# Mutating a minibinder against an archaeal tRNA methyltransferase

The surface covered by this binder was a patch of helices and loops, rich in leucine and bordered by charged side chains, on tRNA (pseudouridine(54)-N(1))-methyltransferase from Aeropyrum pernix. All structures and binding outcomes here were predicted, not measured.

Target sequence: MSLYVVISPTGRTDGNIPARGYAGPSGRLDVIARAYNAILEPNATLAALLMGGPLPPRLLIAPLSCKDIVRSERSFMIEASRALRGRRSCFTVNDEGVEALASLLRRFKPRILLAEKGGDISSHWGEMCSSSPTFIAGSHLDPPHGLIKHLERSLGGFLRVSVGPLSLHTDHVFLLVSALRLPMHATSIEHH

Starting 64-residue binder: MLPEDLKLEWRRDEDGNPVVRITNAEGRTLTIEFQEQGARYYLDDGRRFDVDFKNSERVKYRLL

Computed backbone of the complex, before any changes:
């Protein structure tokens, strides 16, 4: 099982999110929704660290196996709001925020920070295609450097990987990374 | 274990959109054309898929 992490410095923590026109009022949770929708691995999990207030940072955990929503931006926003407001949901929320993220990351190796200045992805295929990796990206803003340093002190250094020479948004990055892991492009699937 | 010999070749299409072709060791390819809020990807056997990250009513995999 793979873990996809979005760090959202502006993401609203209390679930007070309108059903329409939600991009600004949610602190750009729409970026997270599109990243969730872009992940092609059906058994992956997206974890979003929300740091935009008004509550202290919280970890939103969104399994791709969730059967309660369709893959739309609006459906994600409704389900995330339900979870953040403490209602029954296939998404879960952990109030320990950063420490919850650190605990989750201990179970997934290698830990890969997807960054434009990372090492070329062609040098890291083994790590990218491992059985239980973590992929970490920012939202519309880069992750705070102090946060990344804090996590690395706890967990060990992250592997920085660039997916290519072109700048891609987080949803495109997660599509590409998940596509590389799917059997449909692997030789074993194509041989059947 | 997944293959470690995948080759990625990047270009821009005529509209400036990023395109990547991914080739495995046996020469099989997957191509991804990135769009503002989605992607098209297709296999070397002619099958094509459209993904819309925003609206599920528009996100239909068109398997030919």

Binder W10 and P18 initially lay against the target loop bearing L166 and L168, while binder F53 nestled among target R34, A38, D171, H172 and L175. Each step mutated the baseline, meaning the best design so far.

## Step 1: W10L, G38S, K54D

W10L, G38S and K54D yielded a far looser predicted binder and were dropped. No reliable pose emerged. Binder W10 had covered the target's G164–L168 loop, while the other two positions made backbone hydrogen bonds to target H172 and E73. Any of the mutations could have been responsible.

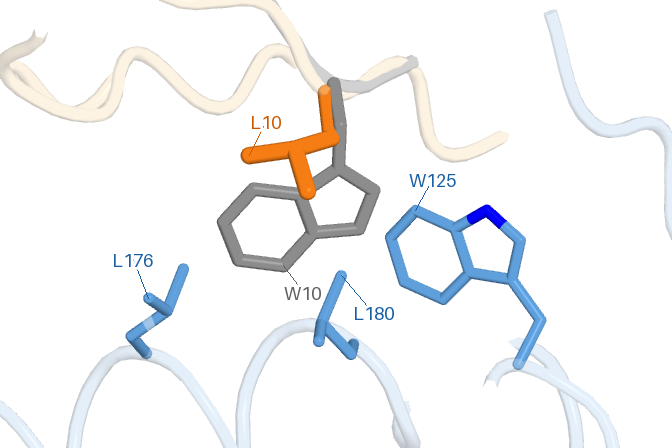
W10L near target W125, L176 and L180, with the old binder overlaid on the new pose (old side chain gray, new orange, target blue). Only one of the repeated predictions is pictured each time, with dashes for its possible hydrogen bonds; some don't hold up in repeat predictions, and the text doesn't count them.

## Step 2: R12W

Once R12W was in place, the binder was predicted to bind much as before, so the baseline stood. Both side chains on this first strand rested against target L166, suggesting that arginine's long stem already supplied enough nonpolar surface.

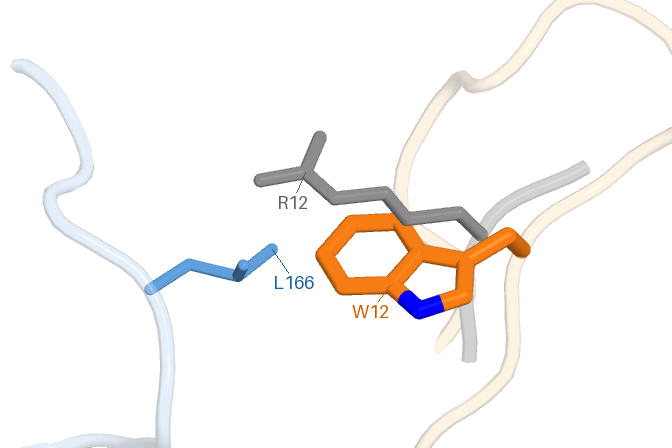
R12W beside target L166.

## Step 3: L6S, Q37D, L43F

L6S, Q37D and L43F left predicted affinity higher and entered the baseline. Binder loop residue D37 gained a salt bridge to target R34, and the larger F43 settled against target M184. Binder S6 kept target W125 but lost L180. Charge pairing and fuller packing may both have helped, though neither was isolated.

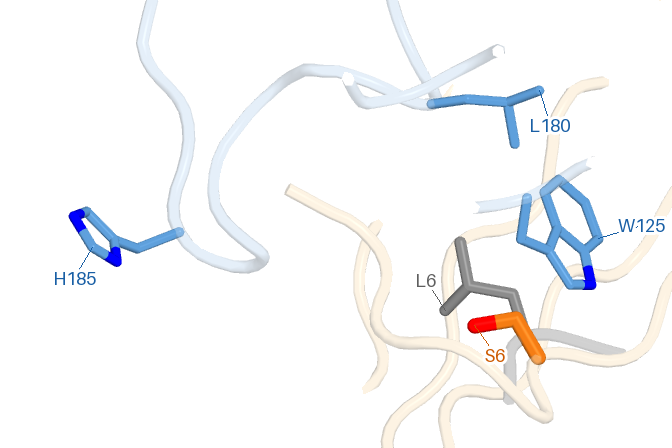
L6S with target W125, L180 and H185.

## Step 4: D5N, S56G

D5N and S56G yielded a tighter predicted binder and were carried forward. Binder N5 only grazed target W125, and G56 gave up a backbone hydrogen bond to target R71. The benefit may have been indirect, since binder F53 and R58 both gained contacts with target N37.

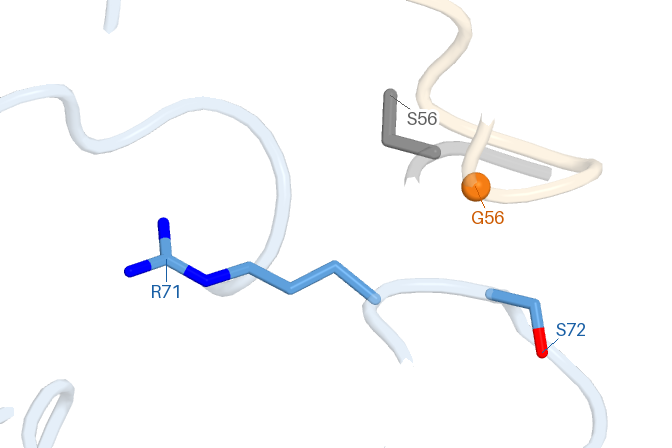
S56G beside target R71 and S72.

## Step 5: K54V

With K54V, the binder was predicted to bind slightly more tightly, and it became the baseline. This loop position kept its packing and backbone hydrogen bond with target E73. Valine removed a positive charge near target R34, plausibly easing repulsion.

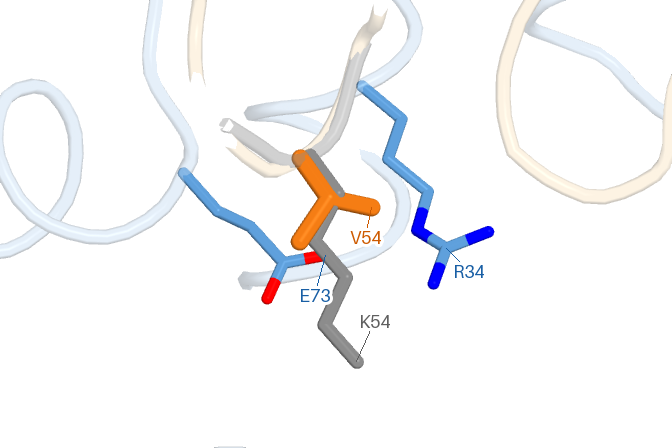
K54V with target R34 and E73.

## Step 6: F49Y, V54D, R58P

F49Y, V54D and R58P left predicted affinity far lower and were discarded. Binder D54 paired with target R34 but also sat near the negative E73. Binder Y49 made no lasting contact, and P58 lost arginine's contacts with target N37 and R71. Proline may also have distorted its strand.

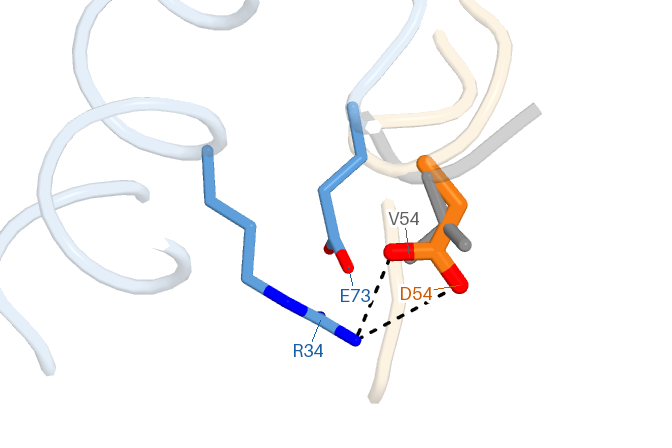
V54D with target R34 and E73.

## Step 7: R28E, Y61F

R28E and Y61F yielded a binder predicted to match the baseline, which stayed. Binder position 28, on the third strand, traded a hydrogen bond to target H185 for packing against M184. Binder position 61 had no stable contact either way.

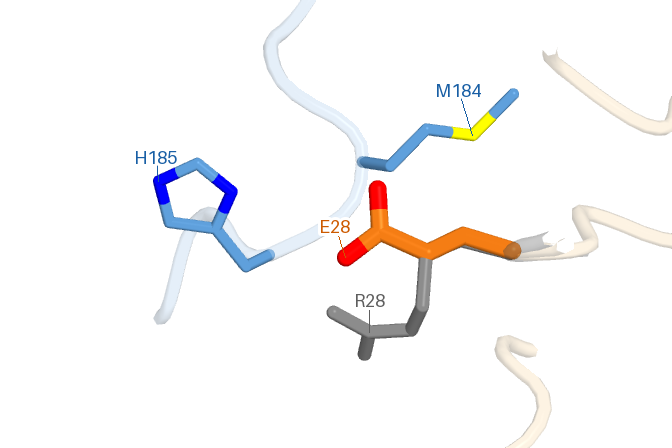
R28E with target M184 and H185.

## Step 8: P3Y, N55T

Once P3Y and N55T were introduced, modelled binding was about the same, and neither was kept. Binder Y3 gained a backbone hydrogen bond to target L180 and leaned on M184, while binder T55 remained peripheral. Contacts lost elsewhere may have offset the gain.

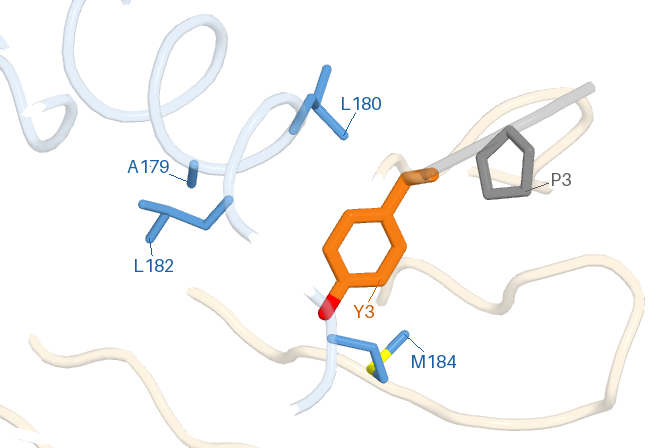
P3Y with target A179, L180, L182 and M184.

## Step 9: R47Y

R47Y seemed to leave predicted affinity where it was, and was not retained. On the binder's fifth strand, a hydrogen bond to the backbone of target M184 gave way to packing against A186, suggesting that the bond was replaceable.

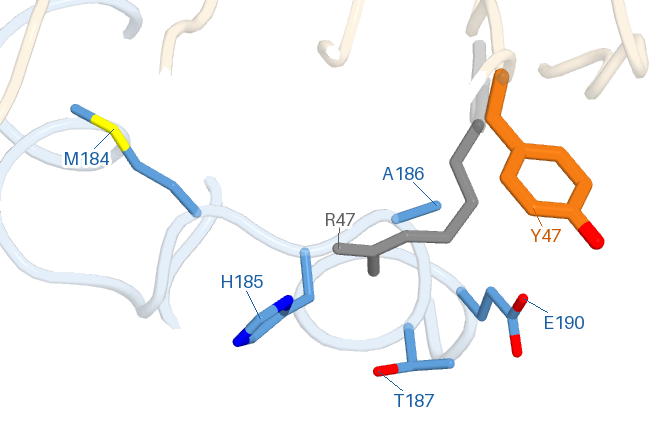
R47Y near target M184, H185 and A186.

## Step 10: S6Y, R47V, G56H

S6Y, R47V and G56H yielded a looser predicted binder and were dropped. Binder Y6 spread across target W125, C129, L180 and M184. Binder V47 exchanged its hydrogen bond for contact with target A186, and binder H56 stayed marginal. Perhaps more importantly, the third strand lost packing against target L175, L176 and A179.

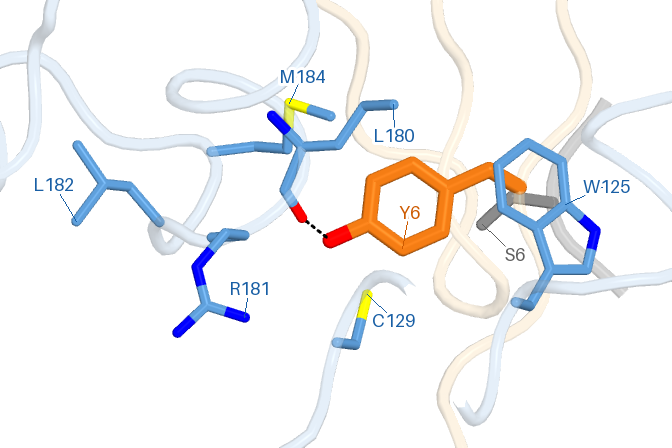
S6Y with target W125, C129, L180 and M184.

## Step 11: D37W, V54R

With D37W and V54R, the binder was predicted to bind more loosely, so the baseline held. Binder W37 lost the salt bridge to target R34, and binder R54 put a positive charge beside that same arginine. Either electrostatic change could have hurt.

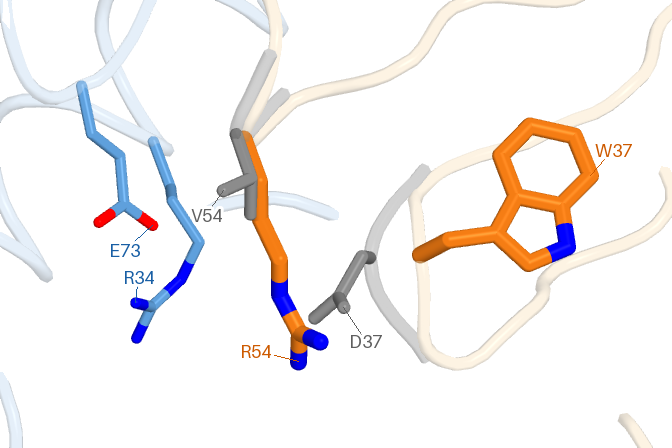
V54R and D37W with target R34 and E73.

## Step 12: K60E

K60E left computed affinity about level and was set aside. On the binder's last strand, lysine had brushed target E190, whereas glutamate touched target I189 and hydrogen-bonded to its backbone. Binder F34 meanwhile lost packing, possibly cancelling any benefit.

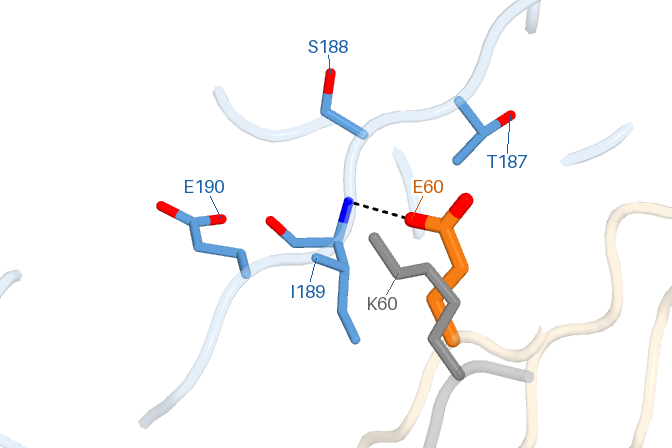
K60E with target T187, S188, I189 and E190.

## Step 13: S6L

S6L yielded a binder predicted to equal the baseline, so serine stayed. Leucine still touched target W125, without the backbone hydrogen bond, and binder D37 lost its salt bridge. This reversion suggested that serine had contributed little in step 3, and that the bridge was not essential.

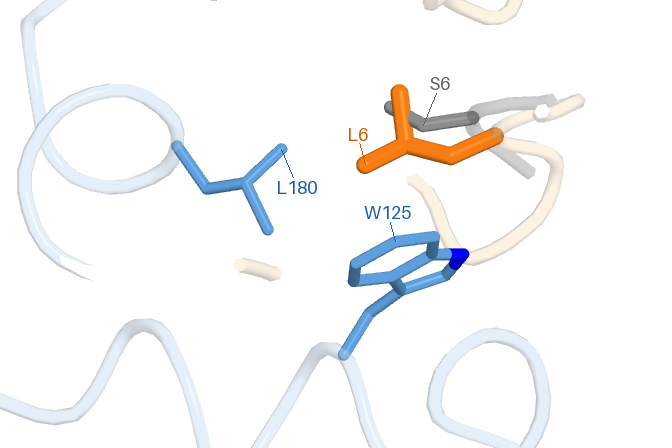
S6L with target W125 and L180.

## Step 14: D37N, F53Y, R58P

Once D37N, F53Y and R58P were made, predicted binding was far weaker, and all were rejected. The binder could not be placed reliably. The mutations removed the charge facing target R34, added a hydroxyl to a closely surrounded ring and put proline in a strand, effects that could not be separated.

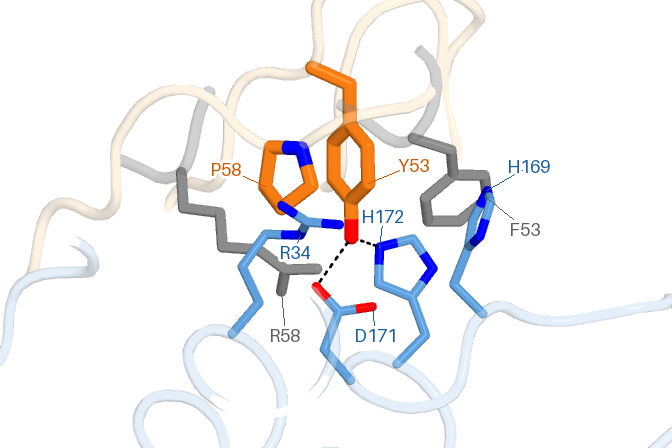
F53Y and R58P near target R34, H169, D171 and H172, with the old binder overlaid on the new pose.

## Step 15: F34Q, G56Y

F34Q and G56Y left expected affinity roughly unchanged and were not kept. The pose shifted, and binder Y56 reached target R34. Where binder F34 had touched target L168, H172 and L176, glutamine hydrogen-bonded to target S167, H169 and H172, perhaps compensating for lost nonpolar contact.

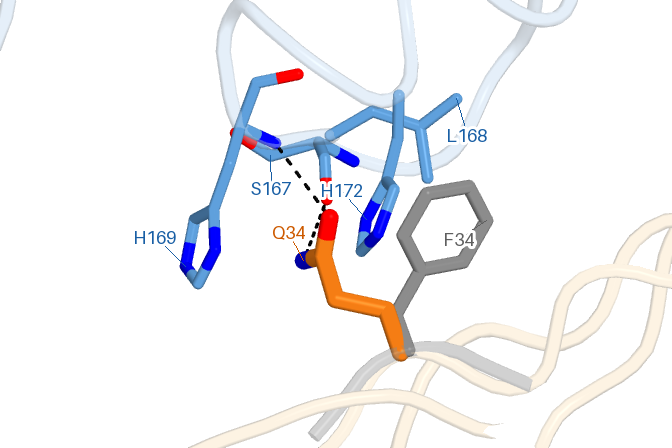
F34Q near target S167, L168, H169 and H172, with the old binder overlaid on the new pose.

## Step 16: P18I

P18I yielded a far looser predicted binder and was discarded. Proline, on the second strand, had fitted against target L166 and L168; isoleucine gave no dependable pose. Since both are nonpolar, proline's compact shape or backbone constraint probably mattered.

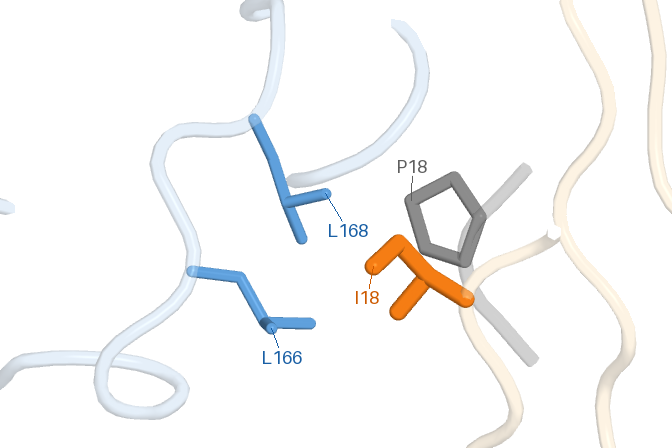
P18I with target L166 and L168.

## Step 17: F53N

With F53N, the binder was predicted to bind far more loosely, and the baseline remained. No convincing pose was found. Phenylalanine had bridged the target helices carrying R34 and H172, a space that small, polar asparagine presumably could not fill.

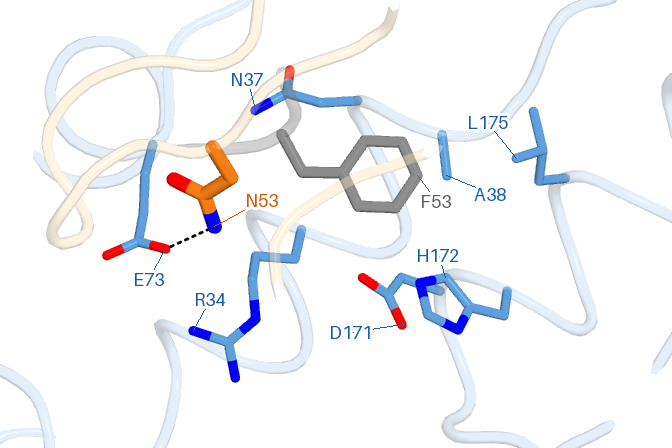
F53N among target R34, N37, A38, D171, H172 and L175.

## Step 18: R47K

R47K left predicted affinity far lower and was rejected. The pose became uncertain although the charge was conserved. Arginine had hydrogen-bonded to target M184, but tyrosine had lost that bond harmlessly, so the contacts did not explain this result.

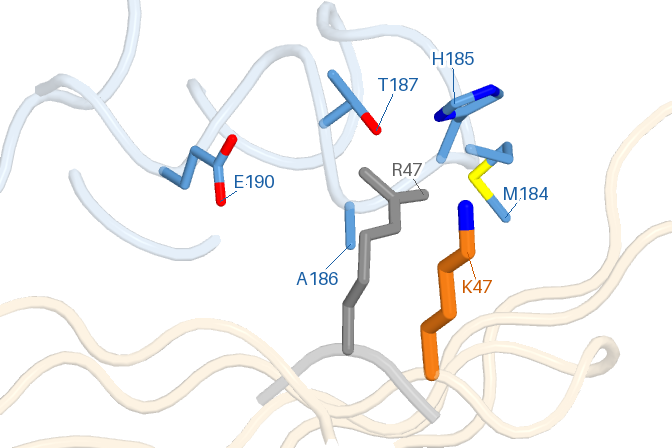
R47K near target M184, H185 and A186.

## Step 19: N24W, E36Q, F49V

N24W, E36Q and F49V yielded a binder predicted to be on a par with the baseline, and were not retained. Binder W24 lay more fully against target M184, but binder Q36 lost its faint contacts and V49 still only skimmed target E190. Packing lost elsewhere may have balanced the gain.

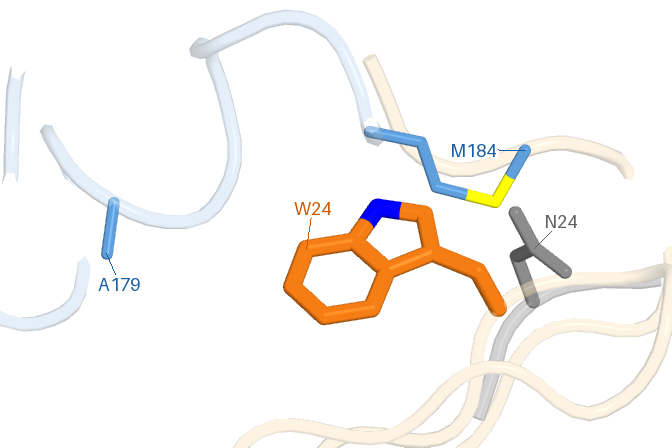
N24W with target A179 and M184.

## The resulting design

The best design came from step 5 and carried D5N, L6S, Q37D, L43F, K54V and S56G. It was predicted to bind far better than the start, with a confidently modelled interface.

Final sequence: MLPENSKLEWRRDEDGNPVVRITNAEGRTLTIEFQEDGARYYFDDGRRFDVDFVNGERVKYRLL

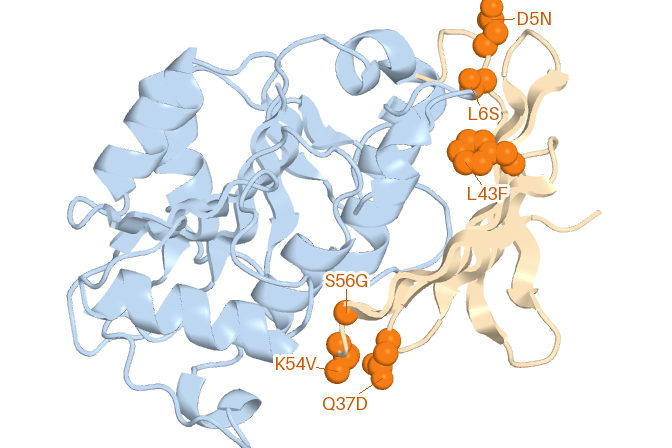
The final complex, with the target pale blue, the binder pale orange and side chains that differ from the start as orange spheres.

## What this target wants

The predictions favored phenylalanine at binder position 53, between the target helices, and proline at 18, against target L166 and L168. Binder W10 covered the same loop, though it was never mutated alone. Nonpolar binder L30, I32 and F43 extended the interface across target L175, L176, A179 and M184.

Near target R34 and E73, the predictions favored neutral valine at binder position 54 and, less certainly, aspartate at 37. Binder position 47 accepted arginine or tyrosine, and position 6 serine or leucine.

They argued against P18I, F53N and R47K, and more tentatively against R58P, which appeared only in combinations. Extra bulk at the interface's edges brought no predicted gain, and often coincided with lost packing nearer its center.